# Reading a minibinder's interface with a GNAT acetyltransferase

The starting design is an 84-residue minibinder set against a GNAT family N-acetyltransferase from Thalassomonas.

Target sequence: MTTFDEIKINPLTPKQWPEFMRIRLYPDQQRFVPTPEKIRGQFIFERTDKKAPFEIFVIELDNQVAGFFTLVKDVDDYLWFGGFQIDIAFQNAGIGRAVFERLFAFVAKSPEYAGISLNVQYSNKTVIRFYQRMGLSQVAMMKPADEALWLMKISRENILQMVKKSA

Starting design: MTEDEKNAEKVIELAKKLKELRESGGDKKEQDELVQEIVKNMVKVSVKSLKKLRPIFRKLGLDDVFRIGKRAFFQFGPNDELEL

In silico complex, binder last:
């Protein structure tokens, strides 16, 4: 069991790269998300676009890298959340919920963001249900390969309501 | 012409059609179908081609579509092209 106050979330530092590269998922989870190597490639690619700064955030618990996610401001002013992975050693400890509570608090303090958006593979039912419990809704679907992607969003208005209830 | 070059040219062709459709106030469903086809072809290109496509999409005013395709690319695209 983990709480909102037990995790630390900070931008990835160069010395954390080895721990980042060793993050492990079960095989049936890994097929839904890019490998750390691919995320590193994406990070390098994205840094060539100064107009949309792409950031990797590391989640730490007990001074260990427990997971990560990425953030970038989208063209519609939604905060794009991606790459979310929690190492198998840290799963089922409430970290996912703690991360979203931190993101909601951040968006509530930051009026330039219209909400939070993300993609999730259609067949990743467990994660879709998790995002739905956090208040996100499926708003569009696309099929770029043999697997479809849901676009899921939560508006700033709904985030503010959720933060208000927790205050 | 390589397979990568063929896929990249298809993406550009579709992007130009989408630009014309948007400028004429074209049907939203038809626009969504073009975006779907653009993304399907974008996930097949190399990282090299993806880099070349970015300024083309920006010039066409389709940065929103490029972002969708880019995200799909990093989800589903070939892994052997990630050495940067």
């Amino acid at each position: 069991m983990t709480t909102f106050d037990e995790i630390k979330i900070n931008p990835l530092t160069p010395k954390q790269w080895p721990e980042f590269m060793r993050i492990r998922l079960y095989p049936d989870q890994q097929r839904f998300v890019p490998t750390p190597e691919k995320i590193r490639g994406q990070f390098i690619f994205e840094r060539t676009d100064k107009k949309a700064p792409f950031e990797i955030f590391v989640i730490e618990l007990d001074n260990q890298v427990a997971g990560f996610f990425t953030l970038v401001k989208d063209v519609d002013d939604y905060l794009w959340f991606g790459g979310f992975q929690i190492d198998i050693a840290f799963q089922n400890a409430g970290i996912g919920r703690a991360v979203f509570e931190r993101l909601f608090a951040f968006v509530a303090k930051s009026p330039e963001y219209a909400g939070i958006s993300l993609n999730v593979q259609y067949s990743n039912k467990t994660v879709i249900r998790f995002y739905q419990r956090m208040g996100l809704s499926q708003v569009a679907m696309m099929k770029p390969a043999d697997e479809a992607l849901w676009l899921m969003k939560i508006s700033r208005e709904n985030i503010l309501q959720m933060v208000k209830k927790s205050a | 012409m390589t397979e990568d070059e063929k896929n990249a040219e298809k993406v550009i062709e579709l992007a130009k059609k989408l630009k014309e459709l948007r400028e004429s106030g074209g049907d939203k469903k038809e626009q969504d179908e073009l975006v779907q086809e653009i993304v399907k072809n974008m996930v097949k290109v190399s990282v090299k081609s993806l880099k070349k496509l970015r300024p083309i999409f920006r010039k066409l005013g389709l940065d929103d579509v490029f972002r969708i395709g880019k995200r799909a690319f990093f989800q589903f695209g070939p892994n052997d092209e990630l050495e940067l």

The binder's second helix lies against target M142, K143 and P144, and its third against target F45 and D49. Its fourth helix reaches between these patches, touching both as well as target D74 and W80, while its tail follows the target helix from K38 to I44.

All structures and binding effects here are computed predictions, not measurements. Every substitution is in the binder, and each trial is compared with the best design so far.

## 1. Positions 67 and 76

Problem: Helix 4's R67 forms a salt bridge with target D74 and hydrogen-bonds to the target's K73 backbone. Binder F76 nestles among target Q121, P144, A145, E147 and L149. With R to Y at position 67 and F to Q at position 76, would you expect a stronger or weaker binder?

Solution: Weaker, by prediction, so both are dropped. Y67 keeps only a contact with target V75, and Q76 merely grazes the target. Losing either the charge pair or the aromatic packing could be responsible.

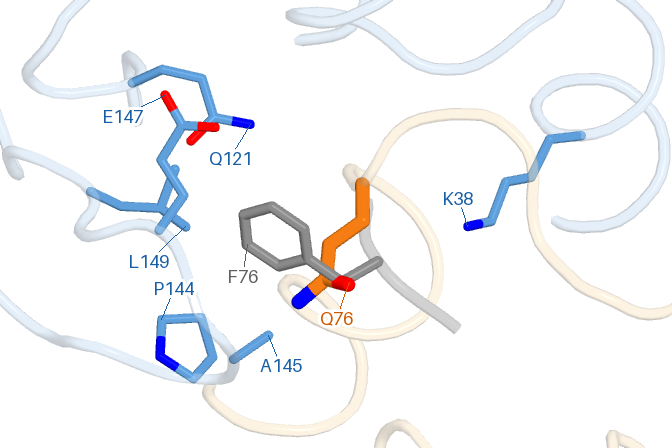
F to Q at position 76 near target Q121, P144 and L149, with the old side chain gray, the new one orange and target residues blue. Throughout, dashed lines are the polar contacts of just the one model drawn; the discussion ignores those that don't recur across predictions.

## 2. Position 70

Problem: Helix 4's K70 rests on target F45 and pairs with target E46. What does K to A at position 70 do to predicted affinity?

Solution: It raises it, and the substitution is kept. A70 makes no lasting target contact, but binder R54 now pairs with target E46. Perhaps removing the lysine makes room for that pairing; alanine also suits helices.

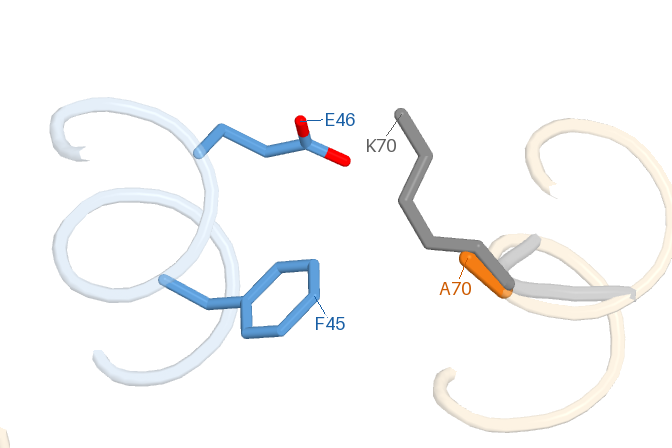
K to A at position 70, with target F45 and E46.

## 3. Positions 67 and 68

Problem: Binder R67 engages target K73, D74 and V75, while its neighbor I68 touches target M142. Do R to K at position 67 and I to V at position 68 bring stronger predicted binding?

Solution: No, predicted binding weakens, and neither stays. V68 still meets target M142, but K67 loses the salt bridge and hydrogen bond. Positive charge alone may not replace arginine's reach and broad bonding group, though the smaller valine could also contribute.

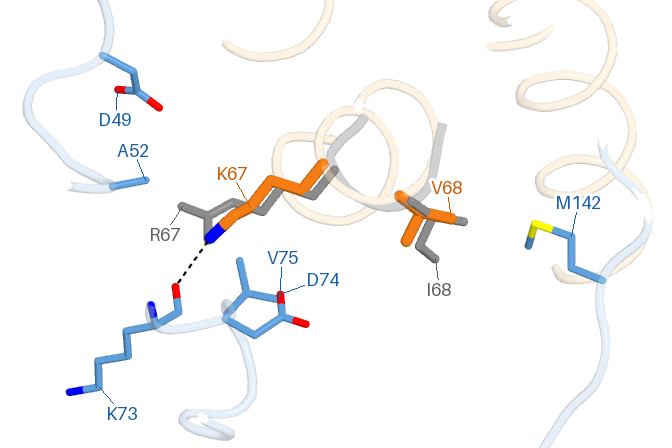
R to K at position 67 and I to V at position 68, with target K73, D74, V75 and M142.

## 4. Position 54

Problem: Helix 3's R54 lies against target F45 and D49 and pairs with target E46. Does N in place of R at position 54 improve predicted binding?

Solution: No, predicted binding declines, so arginine stays. N54 only brushes target D49. Asparagine is probably too short for this acidic patch, and it offers no positive charge.

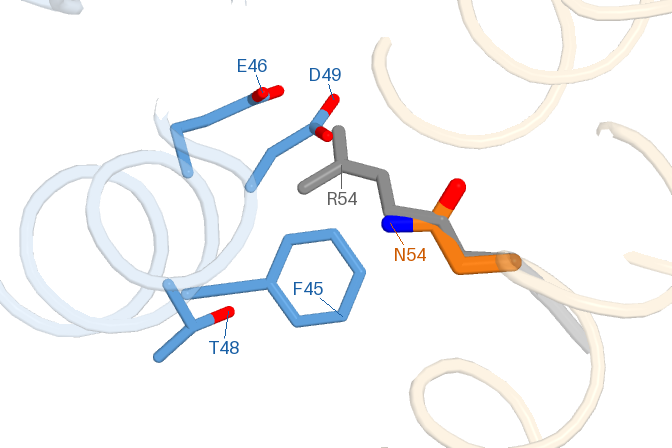
R to N at position 54, with target F45, E46 and D49.

## 5. Positions 74 and 82

Problem: Helix 4's F74 sits against target Q42 and F45, and the tail's L82 against target K38. With F to L at position 74 and L to Q at position 82, is the variant predicted to bind less well?

Solution: Yes, much less well, and both are discarded. L74 shifts from target F45 toward target P34, K38 and I39, while Q82 hardly reaches the target. Binder R54 and R58 also lose their salt bridges. The interface appears to rearrange, and either substitution could be the trigger.

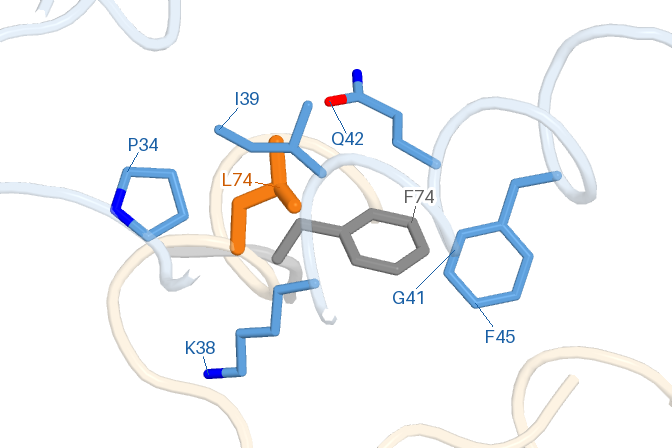
F to L at position 74, with target P34, K38, Q42 and F45.

## 6. Positions 54 and 76

Problem: Binder R54 pairs with target E46, and binder F76 occupies the site around target P144 and L149. With R to M at position 54 and F to W at position 76, is predicted binding worse?

Solution: Yes, far worse, so neither is kept. M54 cannot form a salt bridge and only skims target T48. W76 retains most of phenylalanine's neighbors, losing target E147. The missing charge probably matters, but tryptophan's bulk may add to the cost.

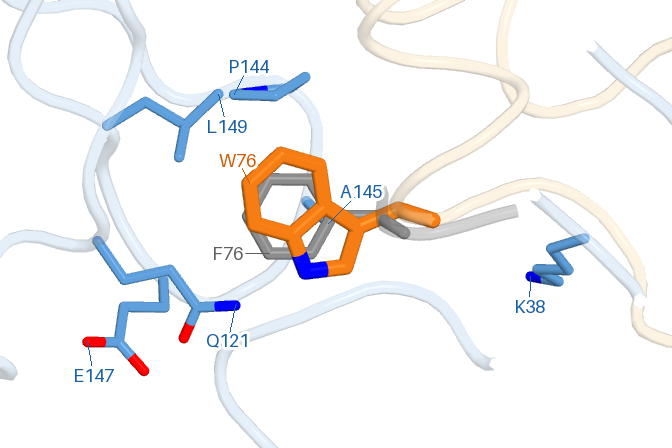
F to W at position 76, with target Q121, P144, E147 and L149.

## 7. Positions 63 and 79

Problem: Helix 4's D63 grazes target V75, and the tail's N79 hydrogen-bonds to target K38. With D to E at position 63 and N to F at position 79, would you expect a stronger or weaker binder?

Solution: Stronger, by prediction, and both carry forward. E63 settles against target V75, despite approaching the like-charged target D49. F79 covers target K38 and G41, where glycine's lack of a side chain leaves room for a ring. Added packing plausibly helps, but the credit cannot be divided.

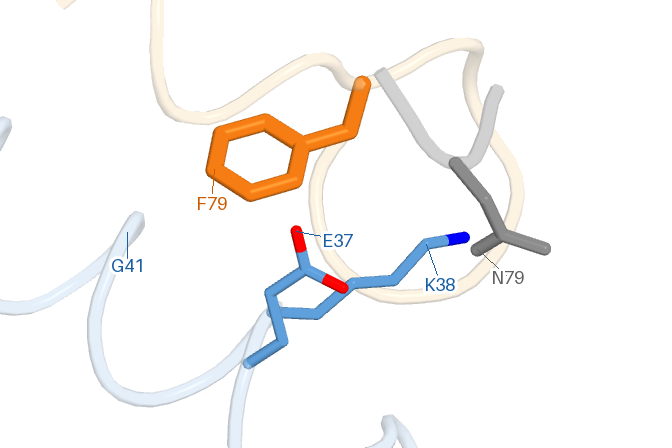
N to F at position 79, with target E37, K38 and G41.

## 8. Position 31

Problem: Helix 2's Q31 has no lasting contact with the target. What does Q to M at position 31 do to predicted affinity?

Solution: It leaves it about unchanged, and is not adopted. M31 also stays clear of the target, so its nonpolar side chain presumably has nothing there to cover.

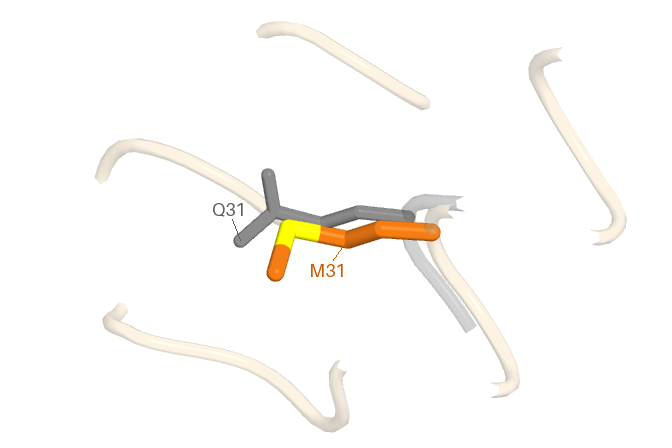
Q to M at position 31, with no target residue close enough to draw.

## 9. Positions 19 and 59

Problem: Helix 1's K19 and helix 3's K59 both lie off the interface. Do K to E at position 19 and K to E at position 59 bring stronger predicted binding?

Solution: No, predicted binding roughly matches the best design so far, which stands. Neither glutamate engages the target, so these charge reversals are probably too remote to matter.

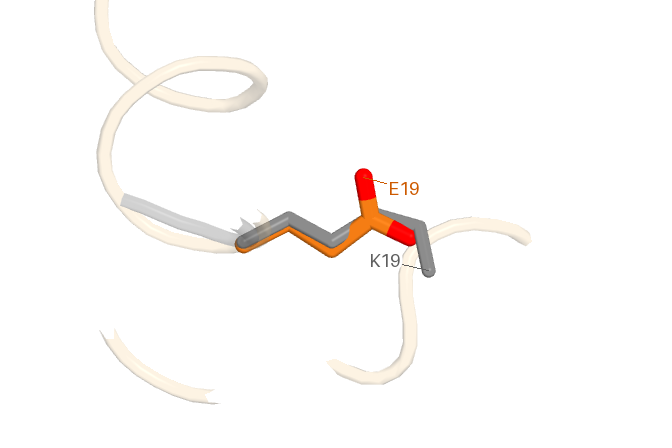
K to E at position 19, with no target residue close enough to draw.

## 10. Positions 54, 66 and 74

Problem: Binder R54 pairs with target E46, while helix 4's F66 and F74 both touch target F45. Does predicted binding improve with R to N at position 54, F to Y at position 66 and F to L at position 74?

Solution: No, it declines sharply, and all are dropped. N54 makes only glancing contact, Y66 loses touch with the target, and L74 again leaves target F45. The asparagine was already costly alone, and stripping the cover from target F45 probably compounds the loss.

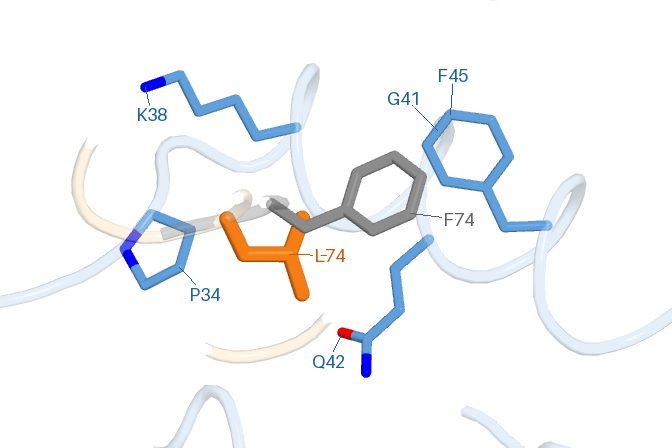
F to L at position 74, with target P34, K38, Q42 and F45.

## 11. Position 74

Problem: Binder F74 spans target G41, Q42 and F45. With F to N at position 74, is the variant predicted to bind less well?

Solution: Yes, much less well, so phenylalanine stays. N74 hydrogen-bonds to target Q42 but no longer reaches target G41 or F45. Binder F66 also loses target F45, and binder Q75 trades its hydrogen bond to the target's F32 backbone for one to target Q121. Together with the leucine variants, this suggests that the ring both covers the target helix and positions its neighbors.

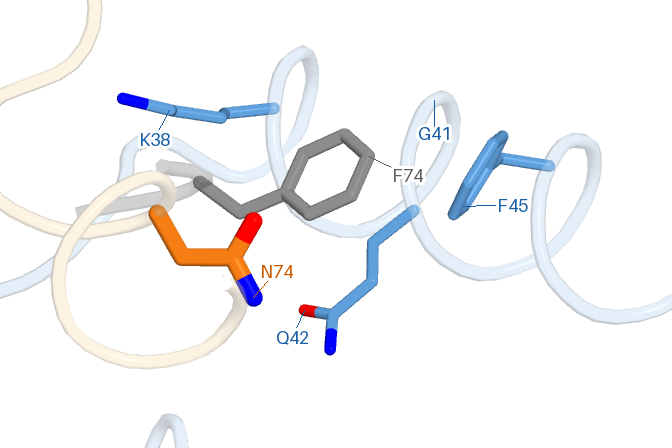
F to N at position 74, with target G41, Q42 and F45.

## 12. Position 19

Problem: Binder K19 sits away from the target. With K to E at position 19 alone, is predicted binding worse?

Solution: No, the two designs are comparable, and the best design so far stands. E19 likewise makes no lasting contact, suggesting that either charge is tolerated here.

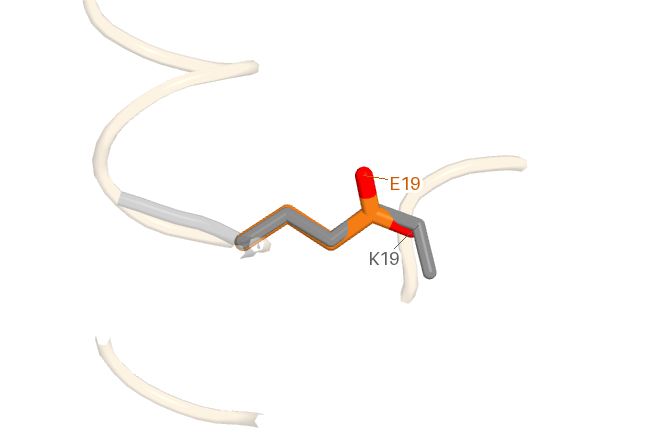
K to E at position 19, with no target residue close enough to draw.

## 13. Positions 19, 51 and 78

Problem: Helix 3's K51 touches target F45, while binder K19 and the tail's P78 have no stable target partners. With K to E at position 19, K to R at position 51 and P to K at position 78, would you expect a stronger or weaker binder?

Solution: Stronger, by prediction, and all three carry forward. R51 only brushes target F45, and E19 and K78 stay clear, so their own contacts do not explain the gain. Elsewhere, binder V47 meets target F45, and the backbone of binder Q75 hydrogen-bonds to target K38. A subtle repositioning may help, probably arising from position 51 or 78, since E19 alone was neutral.

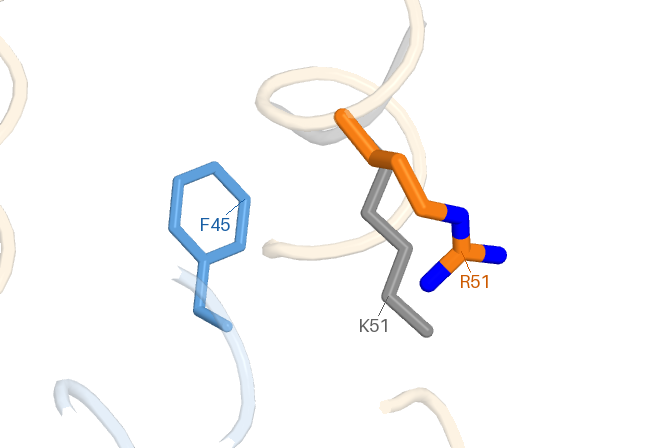
K to R at position 51, with target F45.

## 14. Positions 50 and 84

Problem: Helix 3's L50 touches target F45, and the tail's L84 covers target G41, I44 and F45. What do L to M at position 50 and L to T at position 84 do to predicted affinity?

Solution: They lower it, and neither is kept. M50 still meets target F45, but T84 retains only target I44. Binder V47 and Q75 also lose their newly gained contacts. Smaller, polar threonine may cover this patch poorly, though methionine could share the cost.

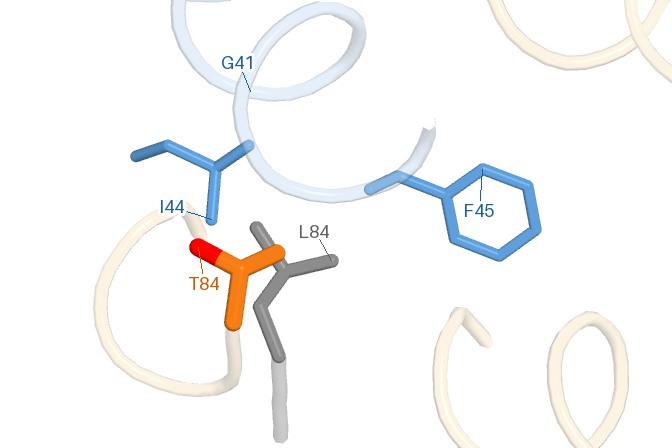
L to T at position 84, with target G41, I44 and F45.

## 15. Positions 54 and 81

Problem: Binder R54 now pairs with target E46 and D49. The tail's E81 pairs with target R40 but lies near the like-charged target E37. Do R to Y at position 54 and E to R at position 81 bring stronger predicted binding?

Solution: No, predicted binding weakens greatly, and both are discarded. Y54 leans on target D49 and K50, and R81 on target E37, but neither forms a salt bridge. Binder R58 also loses its pairing with target D49. The lost charge pairs likely outweigh any relief from repulsion.

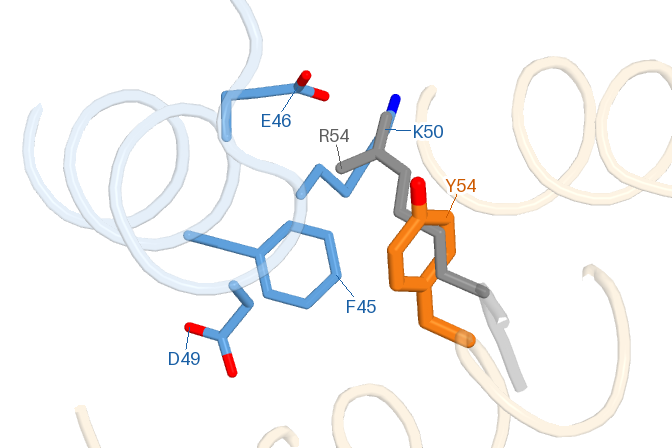
R to Y at position 54, with target F45, E46, D49 and K50.

## 16. Position 71

Problem: Helix 4's R71 pairs with target D74 and rests on target W80. Does R to F at position 71 improve predicted binding?

Solution: No, it declines sharply, so arginine stays. F71 contacts target N119 instead, and binder R67 loses its hold on target K73 and V75. Arginine probably fits because it can satisfy an acid while lying against an aromatic ring.

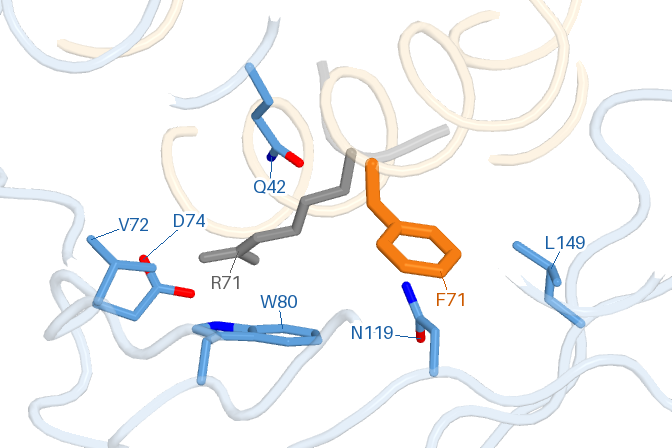
R to F at position 71, with target D74, W80 and N119.

## The resulting design

The best design overall comes from trial 13: MTEDEKNAEKVIELAKKLEELRESGGDKKEQDELVQEIVKNMVKVSVKSLRKLRPIFRKLGLEDVFRIGARAFFQFGKFDELEL

It carries E19, R51, E63, A70, K78 and F79. It is predicted to bind far better than the start, with a confidently modelled interface.

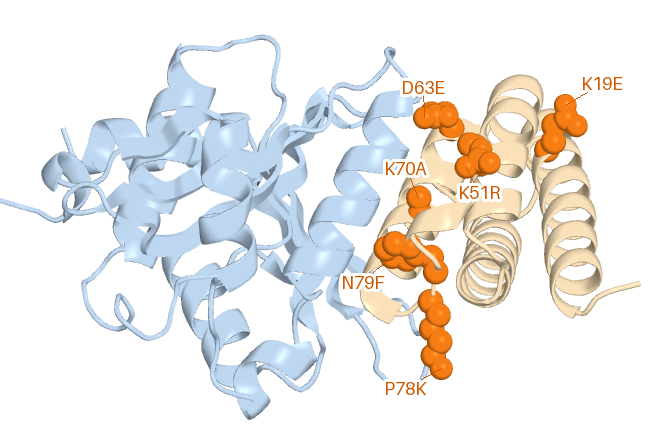
The whole final complex, with the target pale blue, the binder pale orange and side chains that differ from the start as orange spheres.

## What this target wants

The predictions favor arginines facing the target's acids: binder R54 at target E46 and D49, and binder R71 at target D74 and W80. Binder R67 also appears useful at target D74, although it was only changed alongside other positions.

They also favor broad nonpolar cover of the target helix around G41 and F45, most clearly from binder F74. Binder L50, F66, F79 and L84 add to that cover, and binder F76 fills the site by target P144 and L149, but none was tested alone. At binder position 70, small alanine is favored over lysine.

The predictions argue against removing those arginines or replacing the interface's rings and leucines with smaller or polar side chains, even when a new hydrogen bond forms. Substitutions confined to remote binder positions 19, 31 and 59 make little predicted difference.